# Substitutions in an antibody Fv against tRNA 2-thiouridine synthesizing protein A

The target is tRNA 2-thiouridine synthesizing protein A from Brucellaceae: MSMSEEKQAVIYDLRGLNCPLPVLKTRRKLQDMASKDVLEVRTTDPMSRLDIPHFCANEGHTIIHQENDGVIFTFRIQKA

The starting Fv, numbered sequentially along its heavy (H:) and light (L:) chains: VH: QVQLVQSGAEVKKPGASVKVSCKASGYTSTLINMHWVRQAPGQGLEWMGYILVGDGFPKYHQNFKDRVTMTRDTSISTAYMELSRLRSDDTAVYYCARYDSDSPELKFRTYWGQGTTVTVSS VL: DIVMSQSPSSLSASVGDRVTITCKSSQSLEFSDYGLNFLAWYQQKPGKSPKLLIYWGSNLASGVPDRFSGSGSGTDFTLTISSLQPEDFATYYCQQMYHGFTFGQGTKLEIK

Here is the predicted structure of the unmutated complex.
Amino acid sequence: MSMSEEKQAVIYDLRGLNCPLPVLKTRRKLQDMASKDVLEVRTTDPMSRLDIPHFCANEGHTIIHQENDGVIFTFRIQKA
Amino acid sequence: QVQLVQSGAEVKKPGASVKVSCKASGYTSTLINMHWVRQAPGQGLEWMGYILVGDGFPKYHQNFKDRVTMTRDTSISTAYMELSRLRSDDTAVYYCARYDSDSPELKFRTYWGQGTTVTVSS
Amino acid sequence: DIVMSQSPSSLSASVGDRVTITCKSSQSLEFSDYGLNFLAWYQQKPGKSPKLLIYWGSNLASGVPDRFSGSGSGTDFTLTISSLQPEDFATYYCQQMYHGFTFGQGTKLEIK
Repeated sequence: MSMSEEKQAVIYDLRGLNCPLPVLKTRRKLQDMASKDVLEVRTTDPMSRLDIPHFCANEGHTIIHQENDGVIFTFRIQKA
Repeated sequence: QVQLVQSGAEVKKPGASVKVSCKASGYTSTLINMHWVRQAPGQGLEWMGYILVGDGFPKYHQNFKDRVTMTRDTSISTAYMELSRLRSDDTAVYYCARYDSDSPELKFRTYWGQGTTVTVSS
Repeated sequence: DIVMSQSPSSLSASVGDRVTITCKSSQSLEFSDYGLNFLAWYQQKPGKSPKLLIYWGSNLASGVPDRFSGSGSGTDFTLTISSLQPEDFATYYCQQMYHGFTFGQGTKLEIK
């Protein structure tokens, strides 16, 4: 398969975990990634809707997509 | 000085519903949640769930998800817990509690309401 | 659900005693990358709301006397009162905060 396709998100399943675990695990995971890599984080704790955007803003990462189905919250984060 | 003041005691019959309120006052962090915890007579603490106050999203313990509804009214800084289809074993003191982590050092605090006694008797 | 088991269910002790209470979880509460244990201890007196004593396994909450300490990690945790005072007779609960917010069943500390 050609590598000319769009950069694929790394999926990171953090469902079931309570604040601050989703933020802490997201920070740790991003440390292993290169600039402009995309991480897709999935959570079920409503607090993540506040914590993950605050973390991204504080550390300069971009949330390029955010969605939820009322149960699962999805954040697609591009590393600074 | 965060204060949580709950509504007064309730006496209910089996099959009814109860709605307990919890009014918050004092200085608040930007991250506000409200937990509900109950305690049956002579028994331990039982976590029921919480609501994220800003957008109203709840997380319920599986034992209550079919009977509990957590809501809030931000205009009066009040959270609510409604439990339906009451049974005698729902007799308990119901607490609201706020769990705060408001620093990069992950310092943690809790604030608790005074409790609301709900008695369910036939 | 993460099950929390406290031991003992009750104990009798005298003022000045060293008291230990243990709490065991059905799965690890540790996030080792940060050295965090998602475990809190509470004190509750009859007719009163719970009061936070220890958070993250070992951190002393604000305003709590330093005779209280928390230790342990992973699945095994201990609350210690180094020299029991009259106001310490109460029921003690652990609570995991890793997945859900479940409490242990409590340990009642009574005067001997």

Every structure here is predicted, and every statement about binding is inferred from those predictions without measurement.

## Trial 1: H:Leu31→Asp, L:Tyr98→Leu and L:His99→Ile

These substitutions are expected to leave affinity about the same. H:Asp31 rests against the target's Leu50, as leucine does. L:Leu98 loses contact with target Leu17 but keeps Leu21 and the backbone pairing with Asn18, gaining another hydrogen bond there. L:Ile99 touches target Gly16 without histidine's hydrogen bond. Gains and losses may cancel, and the starting design remains the template for further substitutions.

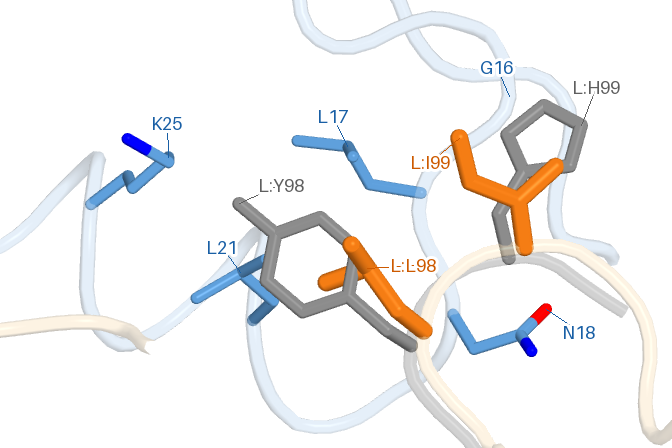
L:Tyr98→Leu and L:His99→Ile, with old side chains gray, new ones orange, and target residues including Gly16, Asn18 and Leu21 blue. In every panel, a dashed line is a polar contact in that particular model; the description keeps to bonds found in a majority of the models.

## Trial 2: L:Met97→Ile and L:Phe101→Tyr

This pair is expected to enhance affinity, and both substitutions enter the template. Before and after, L:97 hydrogen-bonds to target Asn18 through its backbone while the L:101 ring lies against the same residue. The contacts do not explain the gain.

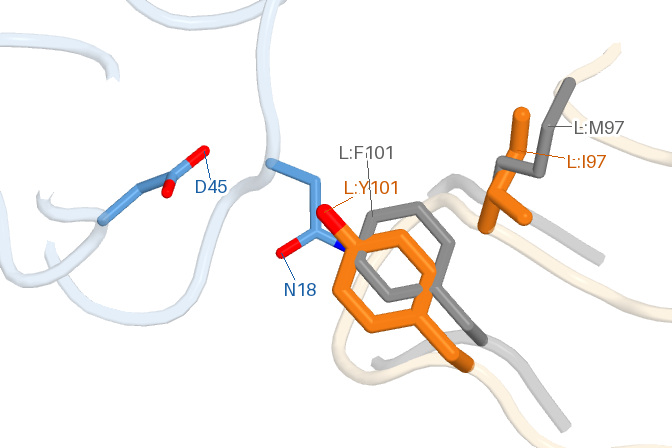
L:Met97→Ile and L:Phe101→Tyr beside target Asn18 and Asp45.

## Trial 3: H:Ser103→Thr

Predicted affinity hardly moves, so the template keeps serine. Both side chains only graze target Pro20, Val23 and Leu24, and an extra methyl group seems too little to matter.

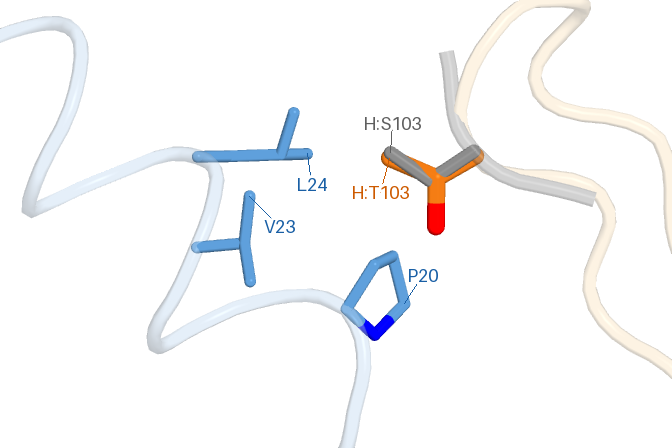
H:Ser103→Thr near target Pro20, Val23 and Leu24.

## Trial 4: H:Asp55→Trp and H:Lys59→Ile

Together these are expected to reduce affinity, and neither is kept. H:Trp55 leans on target Arg49 but cannot reproduce aspartate's salt bridge, while H:Ile59 retains lysine's contact with target Pro46. Nearby, H:Tyr50 loses a hydrogen bond to the target's Met47 backbone, and H:Leu52 parts from target Leu50. The missing charge pair is a plausible cause, though it is not tested alone.

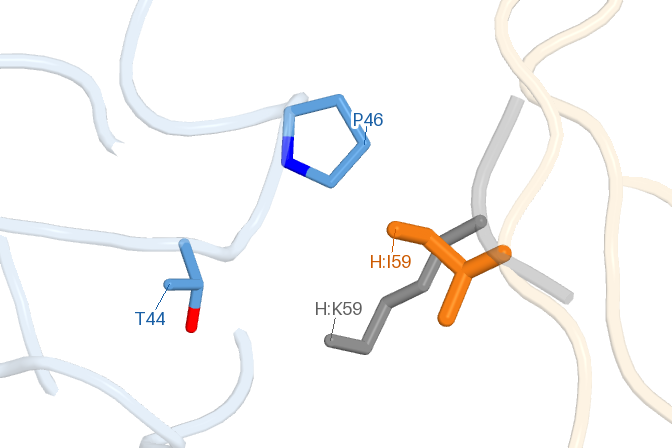
H:Lys59→Ile with target Thr44 and Pro46.

## Trial 5: H:Leu52→Phe

Phenylalanine is expected to enhance affinity and joins the template. It meets the same target residues as leucine, Pro46, Met47 and Leu50, but its broad ring probably covers this nonpolar patch better.

Other contacts shift too. H:Leu31 gains contact with target Leu50, and L:Tyr98 and L:Tyr101 add hydrogen bonds to target Asn18. Meanwhile H:Ile32 leaves target Met47, and H:Tyr50 loses its hydrogen bonds to Asp45 and Met47.

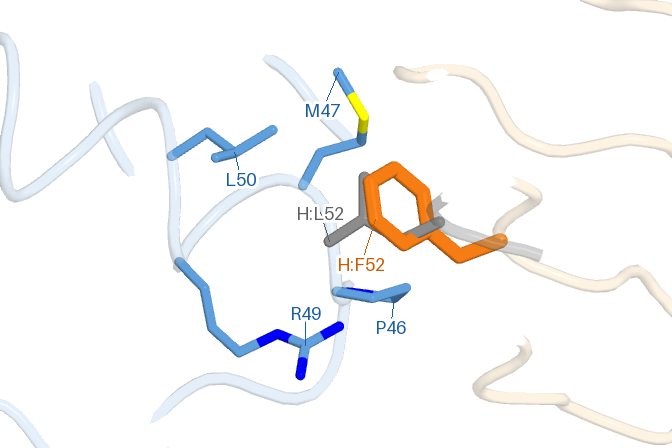
H:Leu52→Phe among target Pro46, Met47, Arg49 and Leu50.

## Trial 6: L:Tyr34→Phe and L:Tyr98→Asn

This combination is expected to reduce affinity sharply and is set aside. In the template, L:Tyr34 covers target Leu24, and L:Tyr98 lies against target Leu17 and Leu21. Small, polar asparagine may suit those leucines poorly, but the variant cannot be placed reliably on the target, so its contacts are unknown.

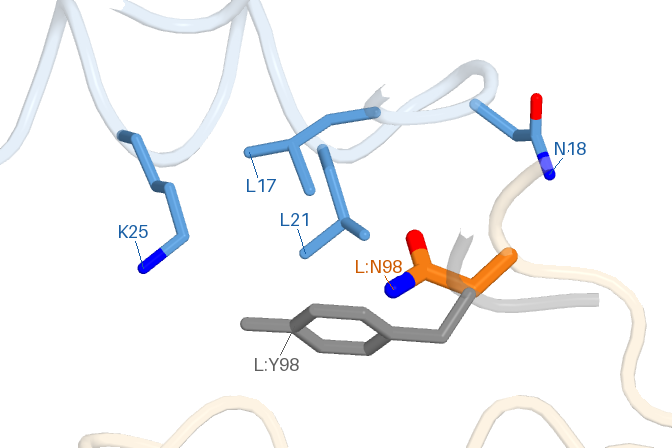
L:Tyr98→Asn, laid onto the template's pose, near target Leu17, Asn18 and Leu21.

## Trial 7: H:Phe57→Arg, H:Ser101→Thr and L:Tyr98→Phe

Reduced affinity is expected, so the template stands. H:Phe57 contacts target Pro46, Gly70 and Phe73. Arginine keeps only Gly70 and, although it hydrogen-bonds to target Asn68, brings a positive charge close to Arg49. Repulsion and lost packing are likely culprits, since H:Thr101 settles against target Pro20, which serine only brushes, and L:Phe98 preserves tyrosine's contacts. None of the three is isolated, however.

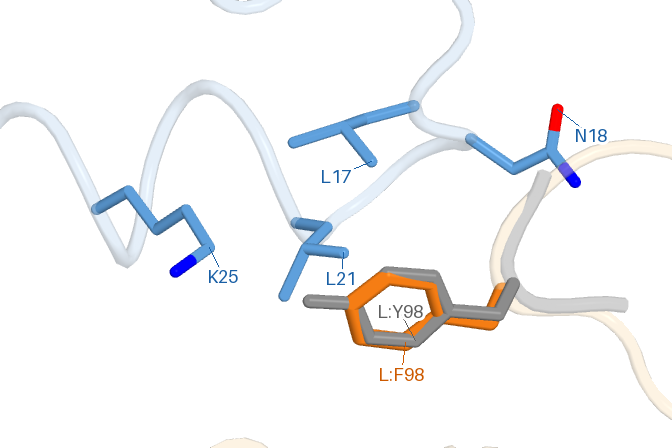
L:Tyr98→Phe with target Leu17, Asn18 and Leu21.

## Trial 8: H:Asn33→Tyr and H:Phe57→Leu

The two are expected to enhance affinity and are carried forward. Where asparagine scarcely reaches the target, H:Tyr33 spreads over Asp45, Pro46 and Met47 and hydrogen-bonds to Asp45. H:Leu57 keeps only target Gly70, and H:Phe52 loses target Leu50. The tyrosine's contacts may outweigh these losses, but the result belongs to the pair.

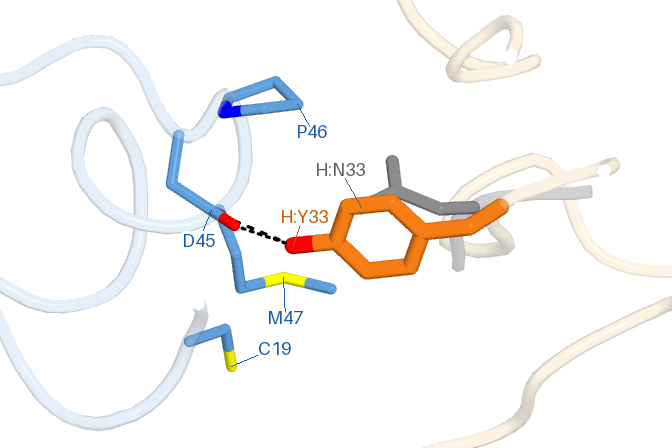
H:Asn33→Tyr beside target Asp45, Pro46 and Met47.

## Trial 9: H:Tyr33→Gln and L:Tyr98→Arg

A large reduction in affinity is expected, and both tyrosines stay. No dependable model of the complex emerges. Flexible polar chains may be poor replacements for rings that cover target Pro46 and Met47 at one site and Leu17 and Leu21 at the other.

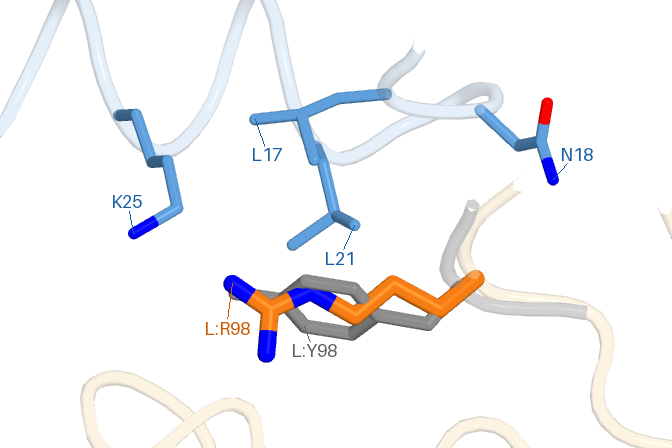
L:Tyr98→Arg, superimposed on the template's pose, near target Leu17, Leu21 and Lys25.

## Trial 10: H:Tyr33→Phe, H:Phe52→Leu and L:Tyr34→Phe

These substitutions are expected to reduce affinity greatly and are dropped. The variant's placement is too uncertain to read contacts from. Chemically, H:Phe33 lacks the hydroxyl that can bond to target Asp45, H:Leu52 reverses an earlier gain, and L:Phe34 removes a hydroxyl from the ring beside target Leu24. Any of these conservative changes could contribute.

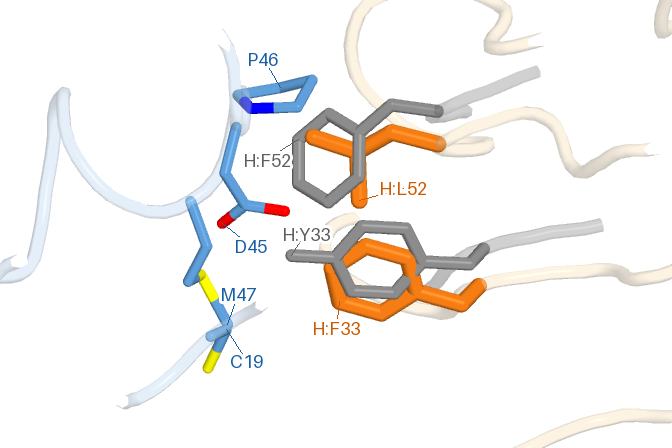
H:Tyr33→Phe and H:Phe52→Leu with target Asp45, Pro46 and Met47.

## Trial 11: H:Tyr33→Asn and L:Phe31→Tyr

Predicted affinity falls steeply, leaving the template unchanged. H:Asn33 makes no lasting contact, giving up tyrosine's hold on target Asp45, Pro46 and Met47. L:Tyr31 touches target Leu21, Leu24 and Lys25 just as phenylalanine does. The visible loss is at H:33, though the added light-chain hydroxyl may carry its own cost.

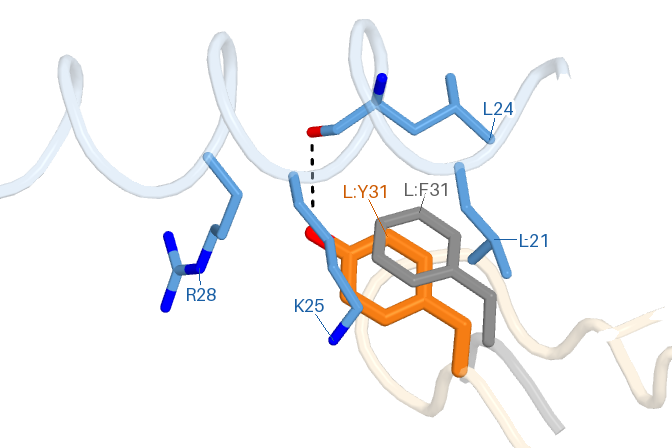
L:Phe31→Tyr beside target Leu21, Leu24 and Lys25.

## Trial 12: H:Tyr50→Arg, H:Phe52→Trp and H:Leu57→Val

This CDR-H2 trio is expected to reduce affinity substantially and is not adopted. H:Arg50 still meets target Pro46, and H:Trp52 still meets Pro46 and Met47. However, the shorter H:Val57 hardly reaches target Gly70, and H:Tyr33 loses Met47. Extra charge and bulk may fit this patch badly, but the contacts only partly explain so large a drop.

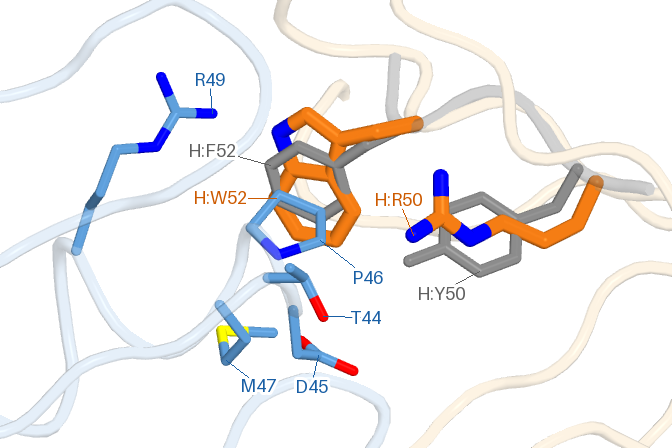
H:Tyr50→Arg and H:Phe52→Trp near target Pro46, Met47 and Arg49.

## Trial 13: L:Tyr34→Ser and L:Tyr101→Gln

Affinity is expected to be much reduced, so neither is retained. The substitutions remove one ring from target Leu24 and another that both touches and hydrogen-bonds to target Asn18. Lost packing is a reasonable guess, but there is no trustworthy pose to check it against.

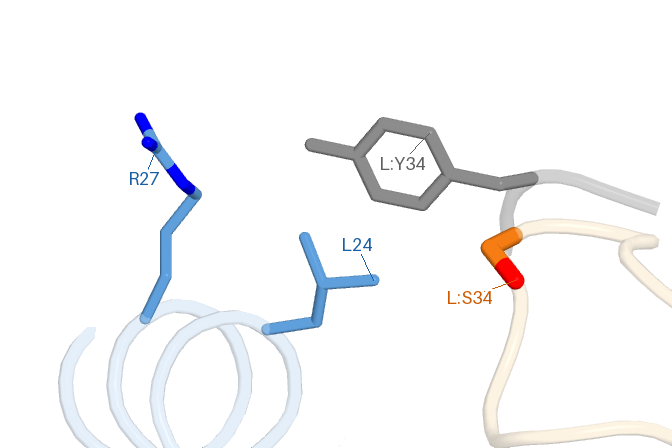
L:Tyr34→Ser, overlaid on the template's pose, with target Leu24 and Arg27.

## Trial 14: L:Leu36→Ile and L:His99→Ile

No appreciable change in affinity is expected, and the template stays as it is. Either residue at L:36 only skims target Leu24, and L:Ile99 reproduces histidine's contacts with target Gly16 and Leu17.

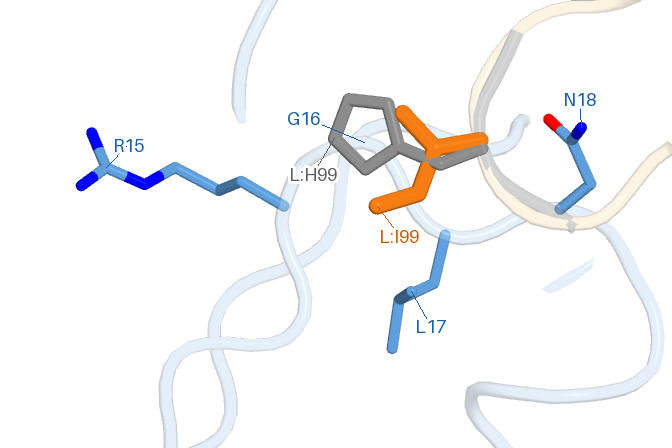
L:His99→Ile beside target Gly16, Leu17 and Asn18.

## Trial 15: H:Tyr33→Asn, H:Ser103→Tyr and L:His99→Gln

This set is expected to enhance affinity, and all three enter the template. Where serine makes only glancing contact, H:Tyr103 reaches target Val23, Leu24, Asp51 and Phe55, and nearby H:Leu106 gains target Pro20 and Leu24. H:Asn33 gives up tyrosine's packing but here hydrogen-bonds to target Asp45, while L:Gln99 keeps Gly16 and Leu17. The broader CDR-H3 contact plausibly more than repays the loss at H:33, although no variant separates the effects.

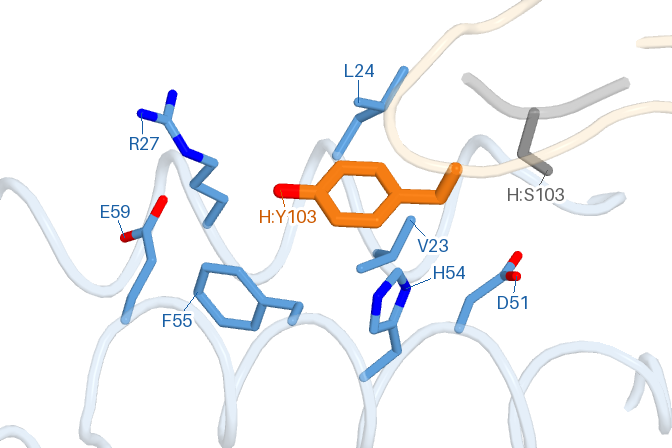
H:Ser103→Tyr among target Val23, Leu24, Asp51 and Phe55.

## The resulting design

The trial 15 variant ranks best overall and is expected to have far higher affinity than the start. It carries H:Leu52→Phe, H:Phe57→Leu, H:Ser103→Tyr, L:Met97→Ile, L:His99→Gln and L:Phe101→Tyr.

Its sequence: VH: QVQLVQSGAEVKKPGASVKVSCKASGYTSTLINMHWVRQAPGQGLEWMGYIFVGDGLPKYHQNFKDRVTMTRDTSISTAYMELSRLRSDDTAVYYCARYDSDYPELKFRTYWGQGTTVTVSS VL: DIVMSQSPSSLSASVGDRVTITCKSSQSLEFSDYGLNFLAWYQQKPGKSPKLLIYWGSNLASGVPDRFSGSGSGTDFTLTISSLQPEDFATYYCQQIYQGYTFGQGTKLEIK

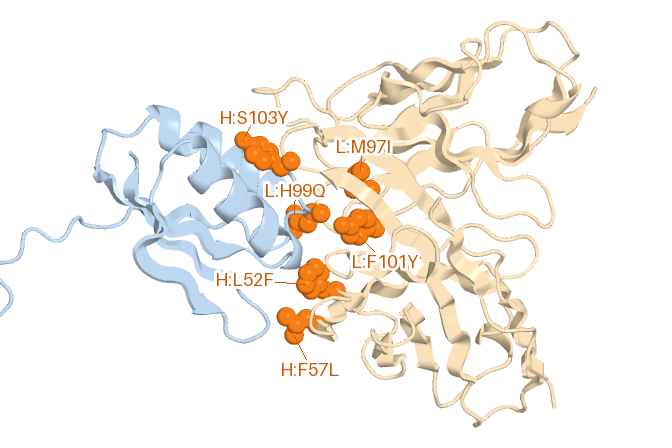
The final complex, with the target pale blue, the binder pale orange, and side chains that differ from the start as orange spheres.

## What this target wants from a binder

The predictions favor aromatic and aliphatic cover for two largely nonpolar target patches. At Pro46 and Met47, H:Phe52 has the clearest support, as the only gain tested alone. Around Pro20 to Leu24, the favored design uses H:Tyr103, H:Leu106, L:Phe31, L:Tyr34 and L:Phe38.

They also favor partners for the target's polar residues. Asn18 hydrogen-bonds to the CDR-L3 backbone and L:Tyr101, and Asp45 to tyrosine or, depending on context, asparagine at H:33. H:Asp55 and L:Asp33 form salt bridges with target Arg49 and Arg28, respectively. L:98 appears to suit tyrosine or leucine, while L:99 tolerates varied side chains.

The predictions disfavor variants that remove H:Asp55, put arginine at H:50 or H:57, place asparagine or arginine at L:98, or replace L:Tyr34, which hydrogen-bonds to target Arg27 in the final model. Each of these warnings comes from combined substitutions, so the cost of any one remains uncertain.